Biochemist: The target is a bacterial DUF3052 domain-containing protein.

Target sequence: MTTTFKKLNYKDQKEICIINHPAEFNDEVEAMKGTTDIKTDPGKCEEIDFVLVFVKSIAEVDAVVPDIDKKLKGDGIVWFAYPKGTSKKYKVNINRDNGWQSLGKYGYEGVRAVAIDEDWSALRFRRVTFIKKMTRSFAMSDEGKNKARKS

Starting minibinder sequence: SREEREAIAYLRRVADAVGDDFPFEEALKILLAAARGEPLPVELIDLYNPAERFALLIAMRRIGKAREFRRVAVSRMFDEDRREFFRLVREFLQ

Predicted complex (target, then binder):
Amino acid sequence: MTTTFKKLNYKDQKEICIINHPAEFNDEVEAMKGTTDIKTDPGKCEEIDFVLVFVKSIAEVDAVVPDIDKKLKGDGIVWFAYPKGTSKKYKVNINRDNGWQSLGKYGYEGVRAVAIDEDWSALRFRRVTFIKKMTRSFAMSDEGKNKARKS
Amino acid sequence: SREEREAIAYLRRVADAVGDDFPFEEALKILLAAARGEPLPVELIDLYNPAERFALLIAMRRIGKAREFRRVAVSRMFDEDRREFFRLVREFLQ
Repeated sequence: MTTTFKKLNYKDQKEICIINHPAEFNDEVEAMKGTTDIKTDPGKCEEIDFVLVFVKSIAEVDAVVPDIDKKLKGDGIVWFAYPKGTSKKYKVNINRDNGWQSLGKYGYEGVRAVAIDEDWSALRFRRVTFIKKMTRSFAMSDEGKNKARKS
Repeated sequence: SREEREAIAYLRRVADAVGDDFPFEEALKILLAAARGEPLPVELIDLYNPAERFALLIAMRRIGKAREFRRVAVSRMFDEDRREFFRLVREFLQ
């Protein structure tokens, strides 16, 4: 498997859905074909264990969320890829904090973000019923800071 | 060592806070490679977002390897991620 899909927490899913990927992602898709079955037609994704959907607008998010929710198995992996604020190729008004109201309405929360490349970030959404702690902060604990300049 | 045990305990708390998506076993491999003076496994470091790399930096500081880790981790970030990483460093340190 590629480093990108390792970042996306791909494990051993026998089928993955990759929806609306841009041409610059083609090499990643090709590299994964030896590892898993890839569906790129949303109509052929019937039961979802893993989906990566590329979006460039709030309307695109809103359009796909009901179908993903209907098809997603349990705590299946859902990533929404969106253009970075620093992208020179894409200018959109979705970012980590904004554009995800449909997902909120369907009971999802964003839980982890990763970079795909210079132009795309991905945010994982998870059904809130599977989130054991409602925390998204991590490494800012006081222990890491520690007064420990002295150590 | 005690410093290693404290760094491992810190990474465990990070994993608990981030949840199942945090690659905890890989974080341990990075820490242990650093502690043993081995080359840092850059392919594993690549798995982490800027905030998680900042957490790793804190763990590396406990074992005296912060400078080496920071250099490697920063060199492999995209521009937006690097800016976020340094923002976190500035807020944390002053």

Structural biologist: All structures and binding outcomes here are computed predictions, not measurements.

Biochemist: The first round puts A51E into the binder. Does this variant outperform the starting design at binding?

Structural biologist: Yes, it is predicted to outperform, and it becomes the running best. In binder helix 4, A51 only grazes target A139. The longer, negatively charged glutamate forms a salt bridge with target R96, which probably outweighs the loss of a hydrogen bond from binder E80 to the backbone of target T86.

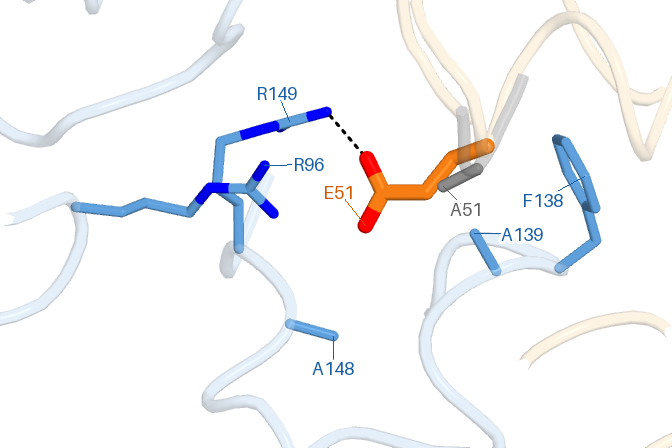
A51E is shown with the old side chain in gray, the new one in orange, and target residues including R96, F138 and A139 in blue. Each close-up shows one of several predicted models, with close polar atoms joined by dashes; the text counts only contacts that most of the models share.

Biochemist: Give me a call on A17D/D79S/E91F: keep, cut, or indifferent?

Structural biologist: Keep; predicted binding improves, so all three mutations carry forward. In helix 1, A17 brushes target T135 and R136, whereas D17 forms a salt bridge with target K133. In helix 6, D79 has no stable partner, while the neutral S79 hydrogen-bonds to target E118 through backbone and side chain. Position 91 trades a glancing contact with target K145 for nonpolar packing against A148. The binder also shifts, and no single mutation can take the credit.

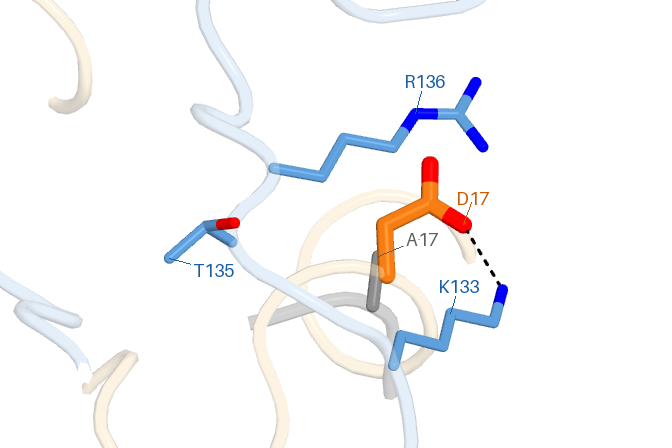
A17D is shown with target K133, T135 and R136.

Biochemist: Determine whether binding rises after E52Q.

Structural biologist: No, predicted binding falls sharply, and the running best stands. E52, in helix 4, forms a salt bridge with target R112 and rests against F138. The variant has no reliable placement on the target. Glutamine is similar in size but neutral, which suggests that the charge matters.

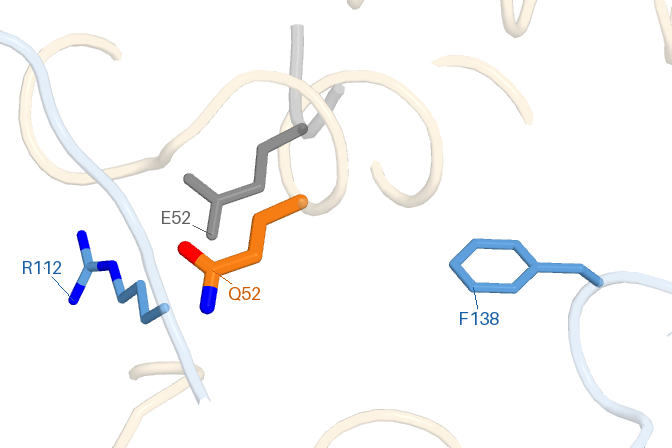
E52Q is shown with target R112 and F138.

Biochemist: Does the F78L variant outperform the running best at binding?

Structural biologist: No, it is predicted to underperform by a wide margin, so F78 stays. From a binder loop, its ring lies across target A115, I116, D117 and E118. Leucine reaches only D117 and E118, and binder S79 loses its backbone hydrogen bond to E118, although binder D21 gains contact with target R124. A smaller hydrophobic side chain apparently cannot cover this stretch.

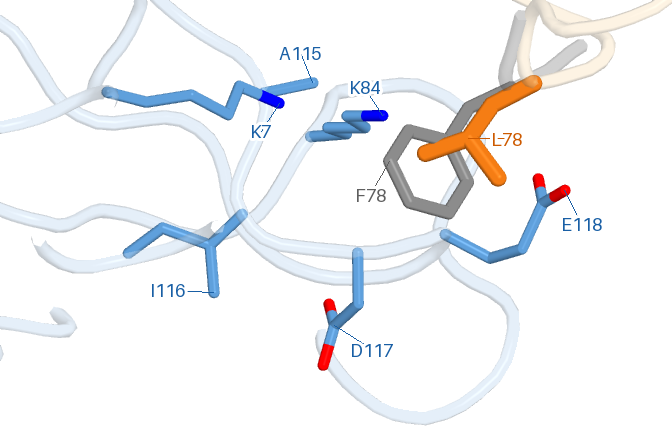
F78L is shown with target A115, I116, D117 and E118.

Biochemist: What is your call on V18I/F78R/E80H?

Structural biologist: Cut; modelled binding is far worse. In the running best, binder V18 in helix 1 touches target F138, F78 covers target A115 through E118, and E80 in helix 6 lies against target K84 and T86. The variant finds no convincing bound arrangement. Losing the F78 ring is a plausible cause, but the three effects cannot be separated.

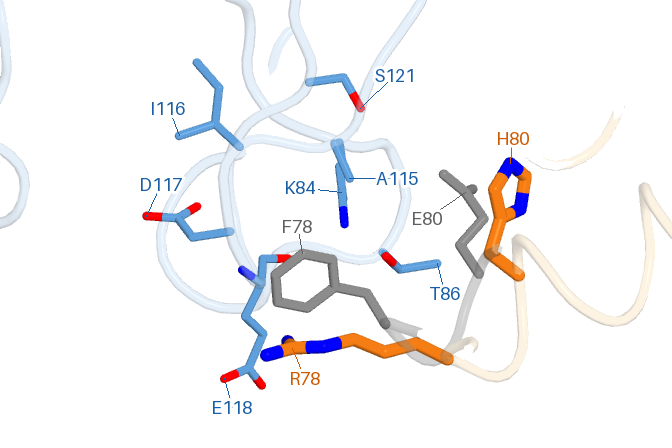
F78R and E80H are shown with target K84, T86 and A115 through E118.

Biochemist: Does binding rise after D17R?

Structural biologist: No, it stays about flat in the prediction, and D17 is retained. The aspartate pairs with target K133, while arginine pairs with target D142. With both charges within reach on the target, one salt bridge seems to substitute for the other.

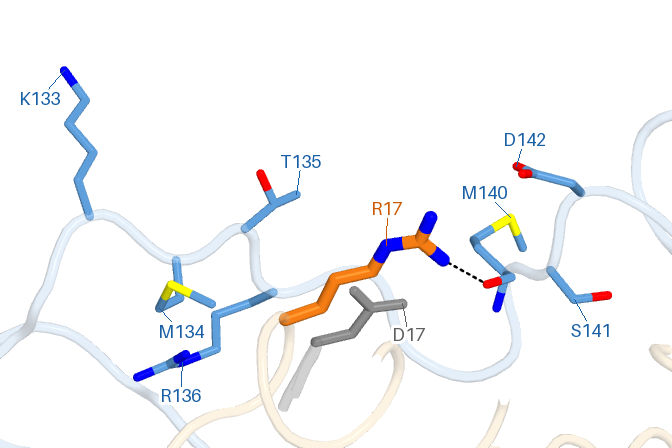
D17R is shown with target residues including K133 and D142.

Biochemist: Does L47F/F78I/L88V outperform the running best?

Structural biologist: No, it is expected to bind far less well and is dropped. L47, in a binder loop, nestles against target K6 and K7 and makes a backbone hydrogen bond to R112. Binder F78 spans target A115 through E118, while L88 in helix 6 has no consistent contact. The variant cannot be placed with confidence, so its contacts are unknown. Extra bulk at 47 or the missing ring at 78 could contribute, but this round isolates neither.

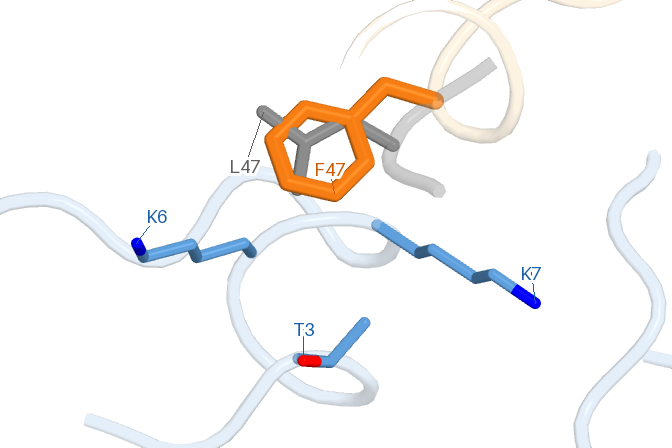
L47F is shown with target T3, K6 and K7.

Biochemist: Keep, cut, or indifferent on E80F?

Structural biologist: Cut; predicted binding worsens. Both side chains sit against target K84 and T86, but the binder shifts. Its S79 loses the backbone hydrogen bond to target E118, while its D21 gains contact with target R124. A lysine and a threonine on this target loop probably suit an acidic, hydrogen-bonding neighbor better than a nonpolar ring.

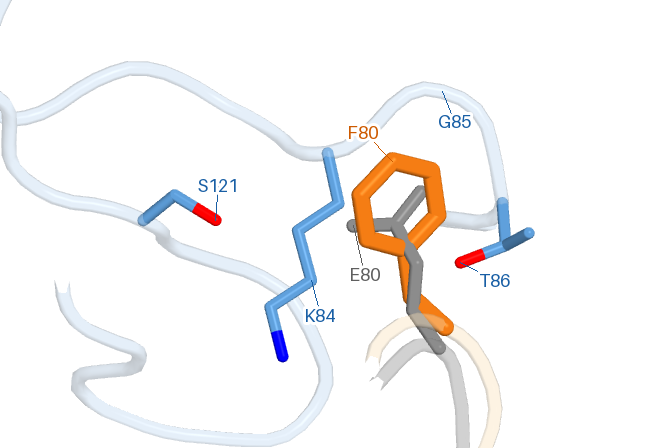
E80F is shown with target K84, G85, T86 and S121.

Biochemist: Determine whether binding rises after F78S.

Structural biologist: No, computed binding drops steeply, and the running best is unchanged. Phenylalanine covers target A115 through E118, whereas the serine variant yields no dependable complex. A small polar side chain presumably cannot replace the ring's broad packing surface.

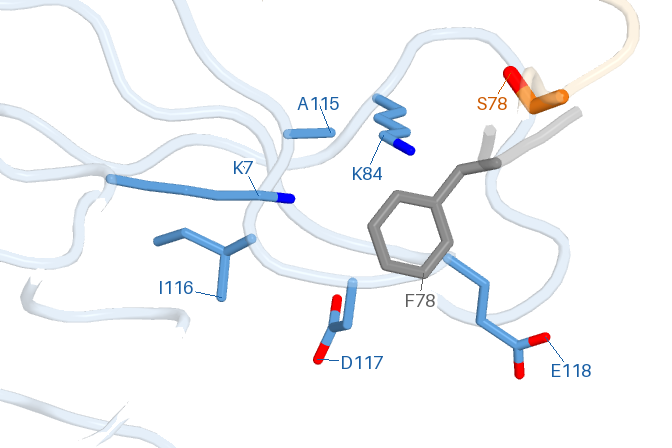
F78S is shown with target K7, K84 and A115 through E118.

Biochemist: Does the Y48L variant outperform the running best?

Structural biologist: Yes, it is predicted to bind better and becomes the new running best. At this binder loop position, tyrosine and leucine alike only skim target R112. The binder settles differently, and its D17 loses the salt bridge to target K133. These contacts do not explain the gain.

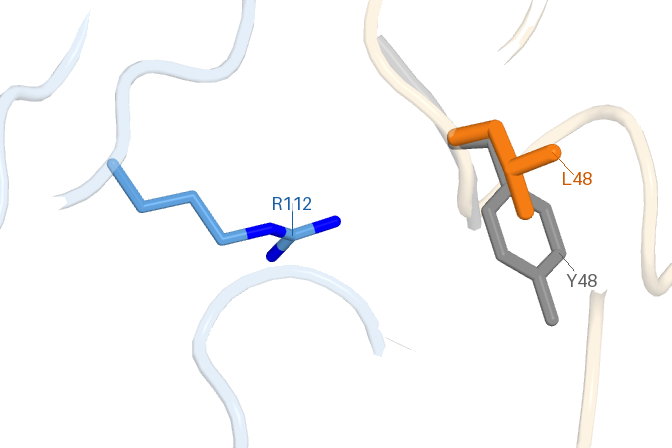
Y48L is shown with target R112.

Biochemist: Give me a call on F54L.

Structural biologist: Indifferent; modelled binding is essentially flat, so F54 stays. In helix 4 of the running best, it has no persistent target contact, and leucine only brushes target F138. Elsewhere, binder V14 and V18 gain contact with target F138, and binder F92 with target A148, without a clear net benefit.

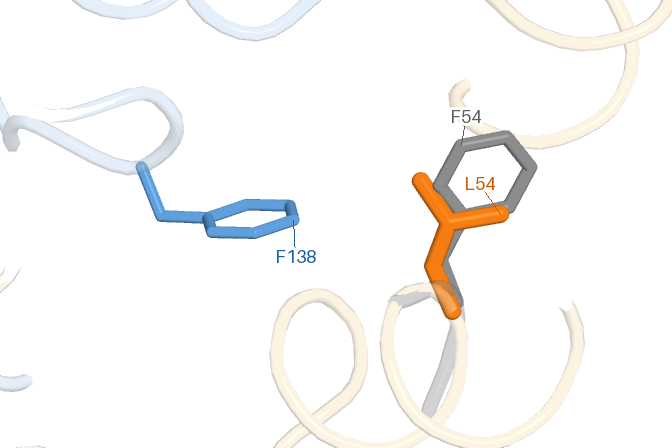
F54L is shown with target F138.

Biochemist: With Y48L now in place, does binding rise after F78S?

Structural biologist: No, predicted binding again falls a long way, and the mutation is discarded. Serine gives up the packing across target A115 through E118 and merely grazes K84. The binder moves, and its S79 loses its hydrogen bonds to target E118. Binder D17 regains target K133, while binder R13 leans on target E143 but also nears the like-charged K147. The ring may therefore help hold neighboring S79 in position as well.

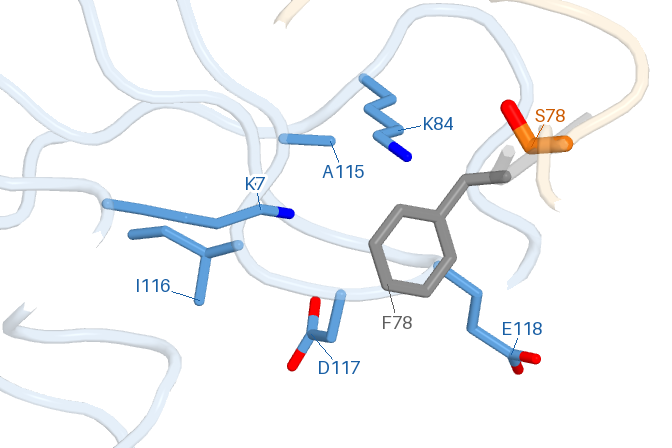
F78S is shown with target residues including K84, A115 and E118.

Biochemist: Does the E52W variant outperform the running best?

Structural biologist: No, it is predicted to underperform severely, so E52 remains. Tryptophan cannot reproduce the glutamate's salt bridge to target R112, and no trustworthy bound structure emerges. Its bulk may add trouble, but since glutamine also fares badly, the missing charge is the simpler inference.

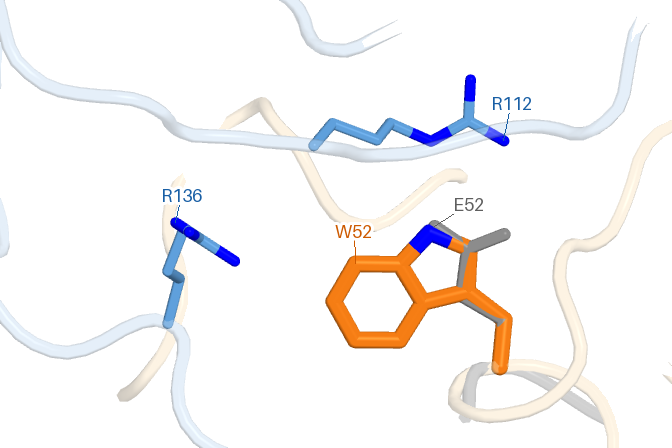
E52W, overlaid on the earlier design's pose, is shown with target R112 and R136.

Biochemist: Keep, cut, or indifferent on Y10S/L47D/F91W?

Structural biologist: Cut; expected binding is much worse. Beforehand, binder Y10 in helix 1 rests on target E143, L47 meets target K6 and makes a backbone hydrogen bond to R112, and F91 lightly touches target K145. The variant has no well-defined position on the target. Serine and aspartate could both sacrifice packing, but the blame cannot be assigned to any one mutation.

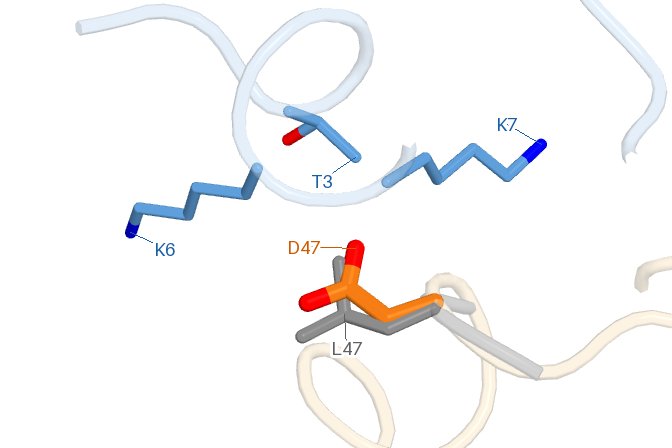
L47D, overlaid on the earlier design's pose, is shown with target T3, K6 and K7.

Biochemist: Determine whether binding rises after D16W/F78K/S79K.

Structural biologist: No, it falls heavily in the prediction, and none of these mutations is kept. Binder D16 in helix 1 has only a faint contact with target K133, but F78 covers target A115 through E118 and S79 hydrogen-bonds to E118. Afterward the binder shifts, and none of the new residues holds a steady contact. Lysines might look well matched to the acidic target D117 and E118, yet they apparently cannot replace the packing and hydrogen bonds.

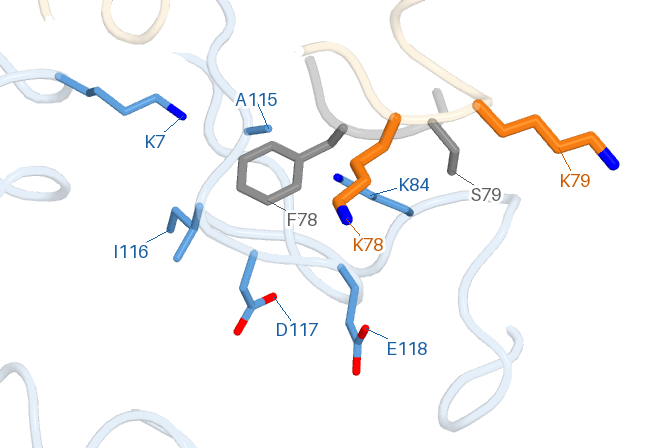
F78K and S79K are shown with target A115, I116, D117 and E118.

Biochemist: Which design ranks best overall?

Structural biologist: The one carrying A17D/Y48L/A51E/D79S/E91F. It is predicted to bind far better than the start, and its interface is modelled with confidence.

Final sequence: SREEREAIAYLRRVADDVGDDFPFEEALKILLAAARGEPLPVELIDLLNPEERFALLIAMRRIGKAREFRRVAVSRMFSEDRREFFRLVRFFLQ

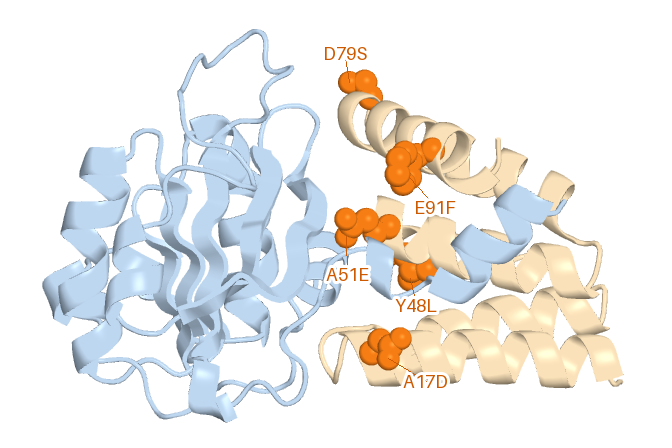
The whole final complex is shown with the target in pale blue, the binder in pale orange, and side chains that differ from the start as orange spheres.

Biochemist: What does this target want from a binder?

Structural biologist: The predictions most clearly favor phenylalanine at binder position 78, lying across target A115 through E118, and glutamate at 52, paired with target R112. They also favor glutamate at 51 to reach target R96, and glutamate over phenylalanine at 80, beside target K84 and T86. Leucine is preferred to tyrosine at 48, for no evident structural reason. Serine at 79 supplies hydrogen bonds to target E118, though its benefit is seen only alongside other mutations.

The modelled interface also uses binder D20 and D21 against target R126, with D21 reaching R124 too, and binder R13 against target E143. Binder L47 and N49 hydrogen-bond to the target strand at R112 and A113, and binder L88 and F92 give target F138 hydrophobic partners. None of these binder positions is varied alone.

The predictions argue against removing the charge at 52 or replacing the ring at 78, even with leucine. There is more latitude at 17, where aspartate and arginine perform alike, and at 54, where leucine is tolerated. Overall, they favor acidic side chains facing the target's arginines, together with a well-seated phenylalanine at 78.